Refining a minibinder against an Entamoeba autophagy-related protein

The target is an autophagy-related protein from Entamoeba.

Target sequence: MDPTFPINQPKLPFKQRVSFEERKAFAIQLRQKKPNYVPLVVESDGTSSAINLKKDRFFIPEGSKISDFVKVLVDKYIETDGETPISTVSVKIQTPSKAIQPSNEDTIGSLYAMYQEEDGYLYFIVYRESVFGN

Starting binder sequence: MEILPAEELNRRIQRIGALADMYEELGYKVKIEVRLRRIDYKRDIYELYLELTAFDDDGNIVYKEGTTLYFYGKAIFPLN

A model of the two together, with the target as the first chain:
């Protein structure tokens, strides 16, 4: 029997893979290299309709709109099984008190200014939105 | 450490992977080495070892981190 790594182990959240001090140091260095870009983390909500992302970190221009970013996620970074249509994909920001739904016209830079975490990353949860009933 | 829980092994591997990606995003060159080496010749115990090294443009090491993933052996994990 080959002693192998258990293949069923879930992908851990970014905060569980890298310490706070390390995340903070990296975000500072990224911002120093490109001050007009925003470091992001995008993770699925882990539900039965969970979205599989090809990567969970992004570093994009602060002027990018949420609508454009979500389109990029859908077009390039969400894996499809070919059987389930991607009807509506949305992002939200989870704060300790509430979930924030950004509007399509919000820029990444404005959201970063308001909602960056103490480690210097802006965190989104990506999810499939129910479209039934409007 | 004789045997690691699956969750701890997963965490160690995923940490090394995340750090490698992050150093590459900052522009460093990154090397990951994996070794299986015998560490106890009497008991025939082997170690699977994973090591990340990041280098600047001049070839200087700016970061190094290694971790043991498994111990294999007839007393712990018989190899067939």
């Amino acid at each position: 029997m080959d002693p192998t790594f258990p293949i069923n182990q879930p992908k851990l959240p970014f905060k569980q893979r890298v310490s706070f001090e390390e995340r903070k140091a990296f975000a500072i260095q990224l911002r120093q290299k490109k001050p007009n870009y925003v470091p992001l983390v995008v993770e699925s909500d882990g539900t039965s309709s969970a979205i599989n992302l090809k990567k969970d970190r992004f570093f994009i221009p602060e002027g990018s709109k949420i609508s454009d970013f979500v389109k990029v996620l859908v077009d390039k970074y969400i894996e499809t099984d070919g059987e389930t249509p991607i009807s509506t994909v949305s992002v939200k920001i989870q704060t300790p008190s509430k979930a924030i739904q950004p509007s399509n016209e919000d820029t990444i830079g404005s959201l970063y200014a308001m909602y960056q975490e103490e480690d210097g990353y802006l965190y989104f949860i990506v999810y499939r939105e129910s479209v039934f009933g409007n | 450490m004789e045997i690691l829980p699956a969750e701890e092994l997963n965490r160690r591997i995923q940490r090394i992977g995340a750090l490698a990606d992050m150093y590459e995003e900052l522009g460093y060159k990154v090397k990951i080495e994996v070794r299986l080496r015998r560490i106890d010749y009497k008991r025939d115990i082997y170690e699977l070892y994973l090591e990340l090294t990041a280098f600047d443009d001049d070839g200087n090491i700016v970061y190094k981190e290694g971790t043991t993933l498994y111990f294999y052996g007839k007393a712990i994990f018989p190899l067939n």

All structures and binding outcomes described here come from prediction, and none has been measured.

The first mutant carries L19N, in the binder's first helix, where Leu19 rests against the target's Phe26. Engineered into the starting design, the replacement greatly loosens predicted binding. Asn19 still reaches Phe26, but the binder shifts, and its Ala18, Met22 and Leu26 lose contact with the target's Arg17, Val18 and Phe26, respectively. A polar amide is probably a poor substitute for leucine against this nonpolar surface. The starting sequence remains the working design.

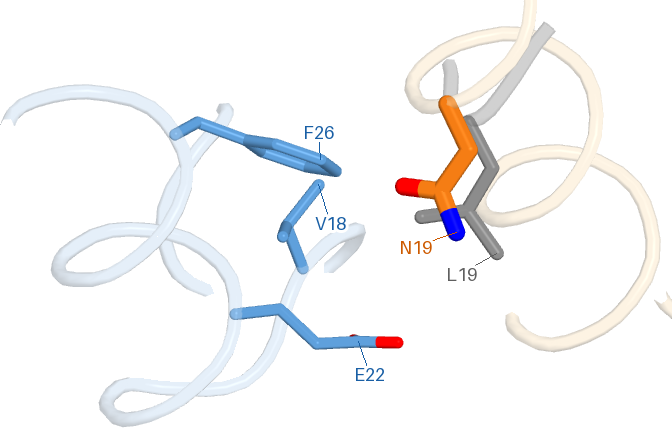
L19N beside the target's Val18, Glu22 and Phe26, with the old side chain in gray, the new one in orange and target residues in blue. Each close-up shows one of several predicted models, with close polar atoms joined by dashes; the text goes by what most predictions agree on, which may be fewer bonds.

The mutant T67R/P78K alters the binder's third strand and second helix, at residues that have no persistent contact with the target. In the prediction, it performs much like the working design. Neither new side chain engages the target, and the binder's Ala6 leaves the target's Pro6. The added positive charges seem to find no partner, and the pair is not kept.

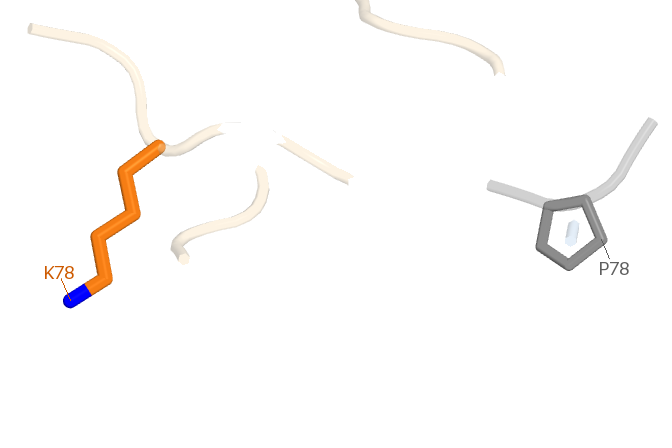
P78K, with the old binder laid onto the new pose and no target residue near enough to be drawn.

Y28D changes a binder loop residue that only grazes the target's Gln29. In this variant, the modelled interaction is preserved. Asp28 makes no lasting contact. The binder's Arg15 gains a contact with the target's Arg17, while its Ala6, Asn10 and Ala18 lose interactions. The aromatic ring appears dispensable here, but with nothing gained, Tyr28 stays.

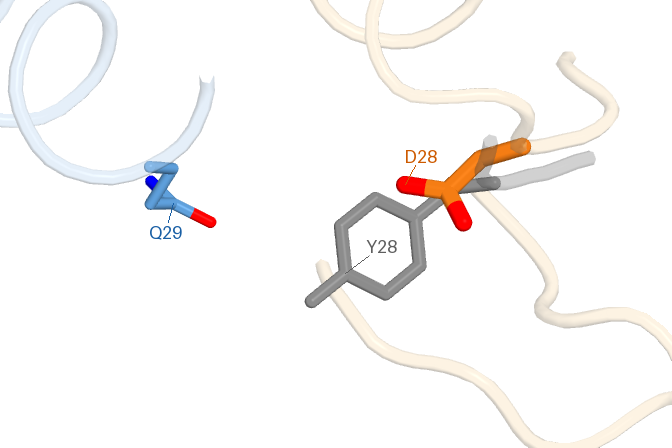
Y28D and the target's Gln29.

In A18T/V34E, the binder's Ala18 lies in the first helix against the target's Arg17, while Val34, in the first strand, has no regular partner on the target. Together, the replacements tighten predicted binding. Thr18 packs against the target's Phe14, Arg17 and Val18 and hydrogen bonds to Arg17, whereas Glu34 stays out of contact. The binder's Arg15 also gains a hydrogen bond to the Arg17 backbone, and its Leu19 reaches the target's Val18. Threonine offers a methyl group and a hydroxyl, which plausibly suit this partly nonpolar, partly polar site, although neither replacement is tested alone. This mutant becomes the working design.

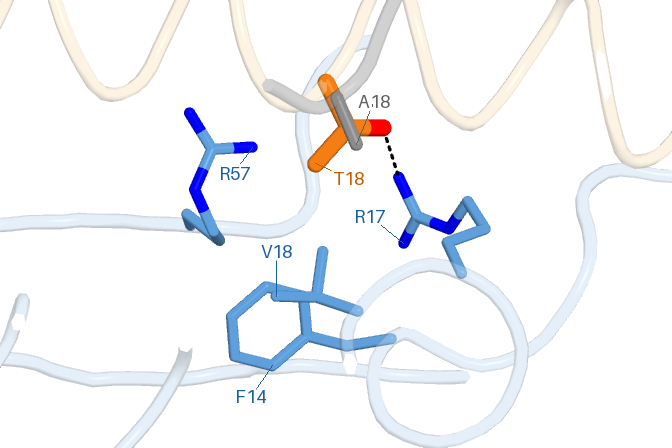
A18T among the target's Phe14, Arg17, Val18 and Arg57.

E7Q removes a charge early in the binder's first helix, where Glu7 has no stable contact with the target. The mutant is predicted to perform like the working design. Gln7 is equally uninvolved, suggesting that this charge matters little to the interface. Glu7 is retained.

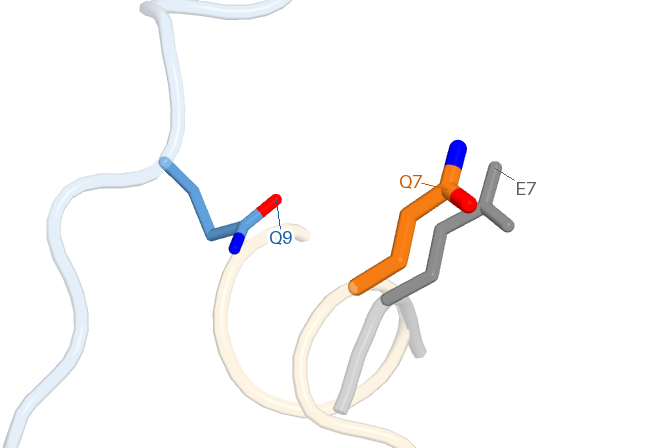
E7Q and the target's Gln9.

I76L moves the branch point of a side chain in the binder's second helix, where Ile76 makes no consistent target contact. In this variant, the computed interaction is strengthened. The pose shifts, Leu76 meets the target's Ile7, and the binder's Glu34 reaches the target's Pro3 and Thr4, hydrogen bonding to the Thr4 backbone. The binder's Arg15 gives up its bond to the target's Arg17 backbone. Leucine generally suits helices better than isoleucine and may help the binder settle against the target's N-terminal loop. I76L is carried forward.

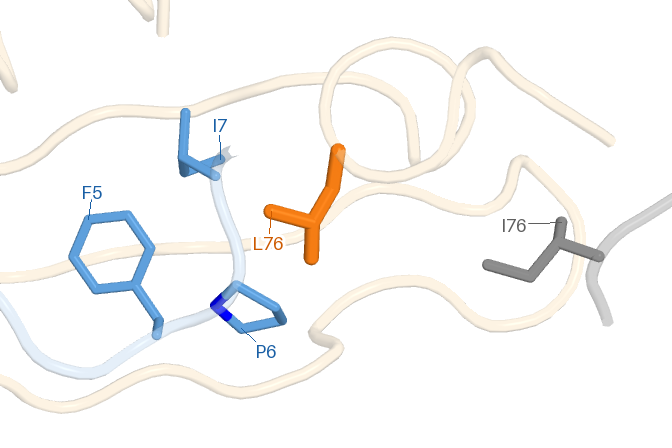
I76L near the target's Phe5, Pro6 and Ile7, with the old binder laid onto the new pose.

R15K exchanges one basic residue for another in the binder's first helix, where Arg15 forms a salt bridge with the target's Glu22. Introduced into the working design, it loosens predicted binding. Lys15 keeps the salt bridge and also packs against the target's Arg17, so the contacts alone do not explain the loss. Arginine's broad guanidinium group may pair with the carboxylate better than lysine's amine does. Arg15 stays.

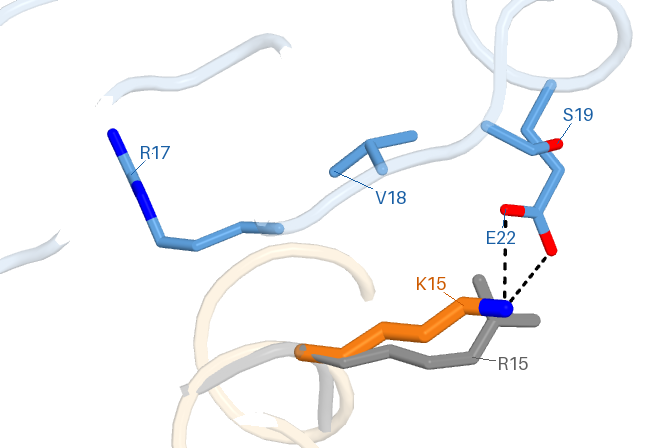
R15K with the target's Arg17, Val18, Ser19 and Glu22.

I13V/Y23T shortens two side chains in the binder's first helix. Ile13 brushes the target's Pro3 and Ile7, and Tyr23 lies against its Phe26. The mutant matches the working design in predicted binding. Val13 contacts the target's Phe5, while Thr23 hardly reaches Phe26. The binder's Arg15 gains a contact, and its Leu19, Glu34 and Leu76 each lose some packing. The ring at position 23 seems not to be essential, although the two replacements could offset each other. Neither is adopted.

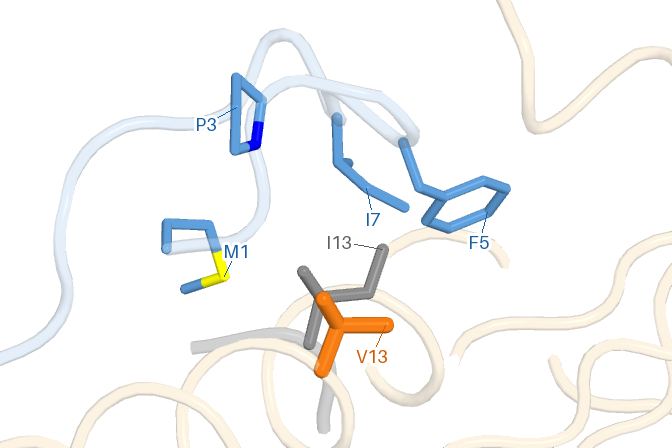
I13V near the target's Met1, Pro3, Phe5 and Ile7.

P78E replaces a proline in the binder's second helix that has no sustained target contact. In this variant, the predicted interaction is strengthened. Glu78 itself only skims the target's Gln9, but the neighboring binder residue, Leu79, now packs against the target's Ile7 and forms a backbone-to-backbone hydrogen bond with its Asn8. The binder's Thr18 gains packing against the target's Arg17, while its Leu76 leaves Ile7. Removing proline may free the binder's tail to lie along the target loop. That is unlikely to be the whole explanation, because lysine here, alongside T67R in an earlier background, brings no gain. P78E joins the working design.

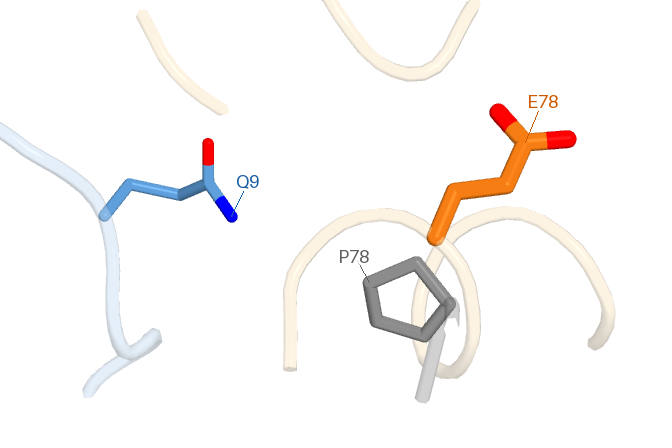
P78E and the target's Gln9.

Y28F removes the hydroxyl from the binder's Tyr28, the loop residue lightly touching the target's Gln29. The replacement sharply loosens predicted binding. Phe28 has no steady partner on the target, and the pose shifts. The binder's Arg11 leaves the target's Gln16, and its Ile13 and Leu79 leave the target's Ile7, although its Arg15 regains a backbone hydrogen bond. Local contacts do not account for so large an effect. Since aspartate is tolerated in the starting design, the loop may prefer a polar group, but this is tentative. Tyr28 is retained.

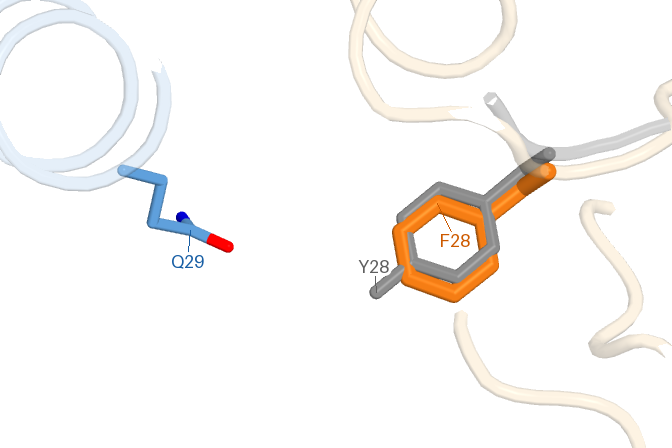
Y28F and the target's Gln29.

In Y23N/E34K, the binder's Tyr23 starts against the target's Phe26, and its Glu34 now only grazes the target's Phe5. The mutant is computed to perform about as well as the working design. Asn23 still contacts Phe26, while Lys34 packs against Phe5 and hydrogen bonds to the target's Thr4. The binder's Leu26 and Tyr63 gain packing, and its Thr18 loses some. Position 23 again appears tolerant, and position 34 seems to accept either charge. The working design is unchanged.

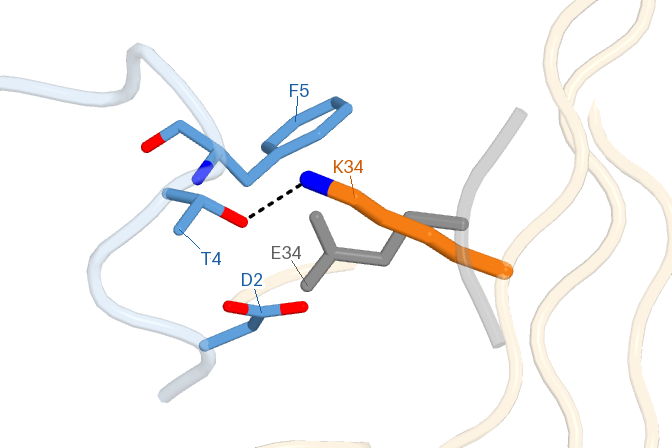
E34K near the target's Asp2, Thr4 and Phe5.

N10V/Q14N alters successive turns of the binder's first helix. Asn10 contacts the target's Gln9, while Gln14 hydrogen bonds to the backbone of the target's Pro10 and Leu12 and packs against its Lys11, Leu12 and Arg17. In this variant, the modelled interaction is weakened. Val10 moves its contact to Leu12. Asn14 retains the Leu12 bond and the Arg17 contact but loses the Pro10 bond and its other packing. Asparagine is probably too short to span this stretch of backbone, though valine, a weak helix former, may share responsibility. Both replacements are discarded.

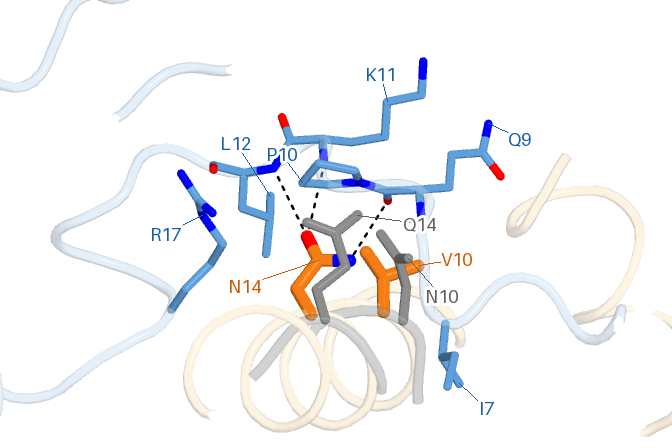
Q14N and N10V along the target's Gln9, Pro10, Lys11, Leu12 and Arg17.

N10S/L36T again changes the binder's Asn10, which rests on the target's Gln9, this time with Leu36, a first-strand residue without a regular target contact. The pair loosens predicted binding. Ser10 keeps the Gln9 contact and Thr36 reaches the target's Phe5, but the binder's Arg11 leaves the target's Gln16, and its Leu79 loses both its packing on the target's Ile7 and its bond to Asn8. The smaller side chains may support the binder's fold less well, although their effects cannot be separated. Neither is kept.

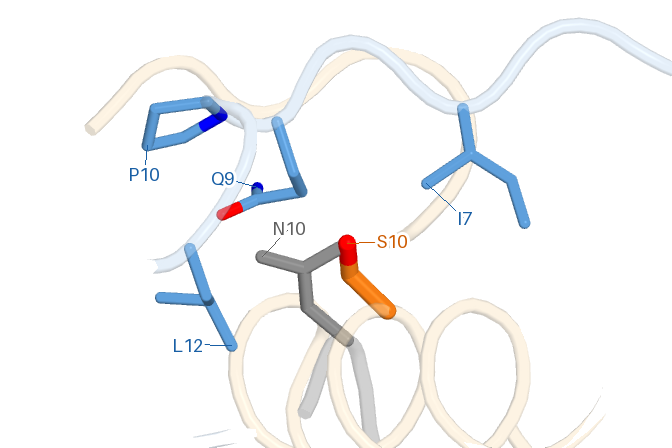
N10S near the target's Ile7, Gln9, Pro10 and Leu12.

L76Y/N80Q changes the binder's C-terminal end, where Leu76 no longer has a persistent target contact and Asn80 brushes the target's Asn8 and Gln9. The mutant performs like the working design in the prediction. Tyr76 packs against the target's Pro3 and Thr4 and hydrogen bonds to the Thr4 backbone. Gln80 also bonds to Thr4 and, through its backbone, to Asn8. Additional contacts with a probably flexible terminus evidently need not improve a design, and the pair is set aside.

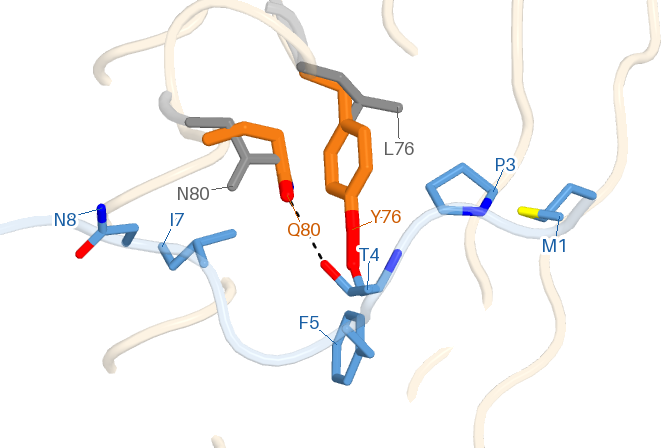
L76Y and N80Q beside the target's Pro3, Thr4, Phe5, Ile7 and Asn8.

Q14L/R15D changes adjacent residues in the binder's first helix: Gln14, which bonds to the backbone of the target's Pro10 and Leu12, and Arg15, which pairs with its Glu22. In this variant, the predicted interaction is greatly weakened. No reliable bound arrangement emerges, so new contacts cannot be assigned. Leucine's side chain cannot hydrogen bond, and aspartate would bring negative charge toward Glu22. Either could contribute, and both original residues stay.

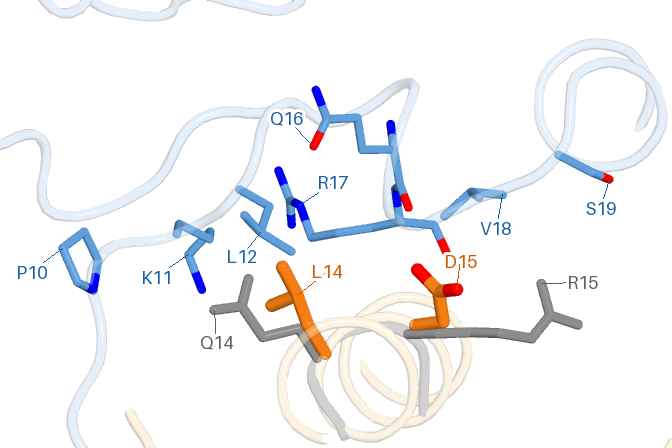
Q14L and R15D near the target's Pro10, Lys11, Leu12 and Arg17, with the variant laid onto the earlier design's pose.

In M22D/L50I, the binder's Met22 lies in the first helix among the target's Phe14, Val18, Phe26 and Arg57, while Leu50, in the second strand, makes no lasting target contact. The replacements greatly loosen predicted binding. Asp22 forms a salt bridge with Arg57 and touches the target's Phe26 and Phe59, but loses Phe14 and Val18. Ile50 remains out of contact. Neighboring contacts rearrange, and the binder's Leu19 leaves both Val18 and Phe26. The likeliest cause is a charge placed in a hydrophobic pocket, at a cost the salt bridge cannot repay, though L50I is not tested separately. The mutant is dropped.

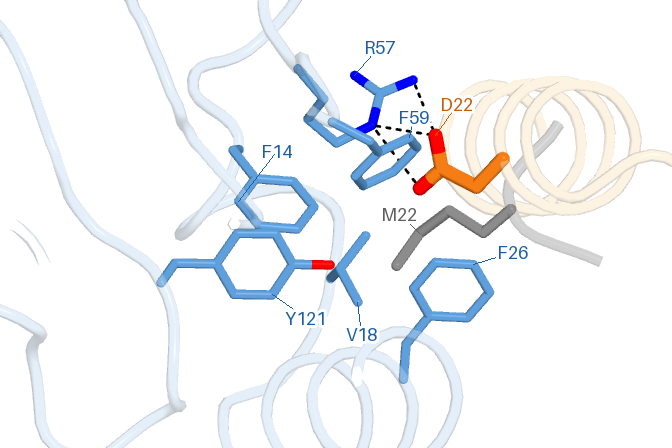
M22D among the target's Phe14, Val18, Phe26, Arg57, Phe59 and Tyr121.

N10L replaces only the binder's Asn10, which contacts the target's Gln9. The mutant is expected to perform like the working design. Leu10 touches both Gln9 and the target's Leu12, while the binder's Gln14, Thr18 and Leu19 lose some packing. The amide at position 10 therefore seems unnecessary, which suggests that its loss alone does not explain the earlier double mutants. Asn10 is retained.

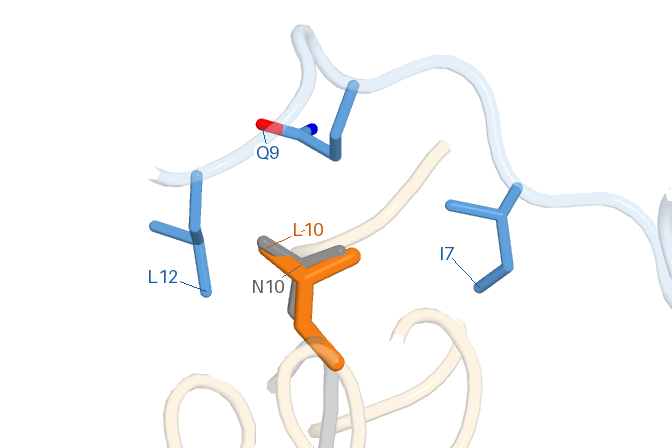
N10L near the target's Ile7, Gln9 and Leu12.

The best design overall carries A18T/V34E/I76L/P78E. It is predicted to bind far better than the starting design, with a confidently modelled interface.

Final binder sequence: MEILPAEELNRRIQRIGTLADMYEELGYKVKIEERLRRIDYKRDIYELYLELTAFDDDGNIVYKEGTTLYFYGKALFELN

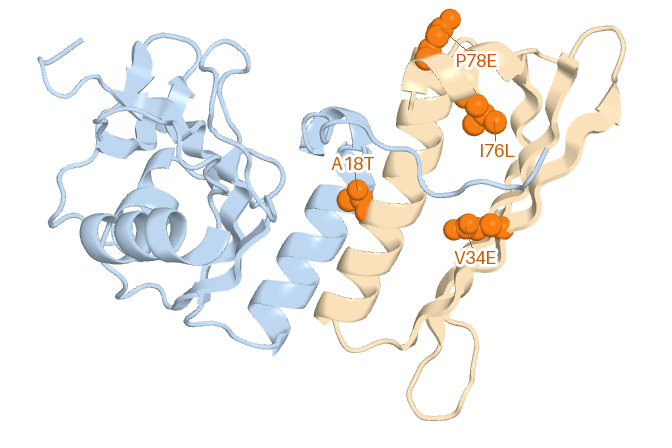
The final complex, with the target in pale blue, the binder in pale orange and side chains that differ from the start as orange spheres.

The predictions favor a binder whose first helix lays nonpolar side chains across the target's Phe14, Val18, Phe26 and Leu30. The binder's Leu19 and Met22 form the center of this patch, with Leu26 extending it and Thr18 adding packing and a hydrogen bond to the target's Arg17. Polar interactions flank it. Binder position 14 appears to need glutamine's reach to the backbone of the target's Pro10 and Leu12, and position 15 favors arginine opposite the target's Glu22. The binder's Glu25 pairs with the target's Arg57 in the models, although it is never varied.

The predictions also favor leucine at binder position 76 and glutamate at 78, with Leu79 lying along the target's Ile7, Asn8 and Gln9. Binder positions 7, 23 and 34 tolerate the alternatives tried, and position 10 accepts leucine. The changes to avoid are polar or charged residues at 19 and 22, lysine at 15, phenylalanine at 28, and the joint loss of the hydrogen bonding at 14 and the positive charge at 15.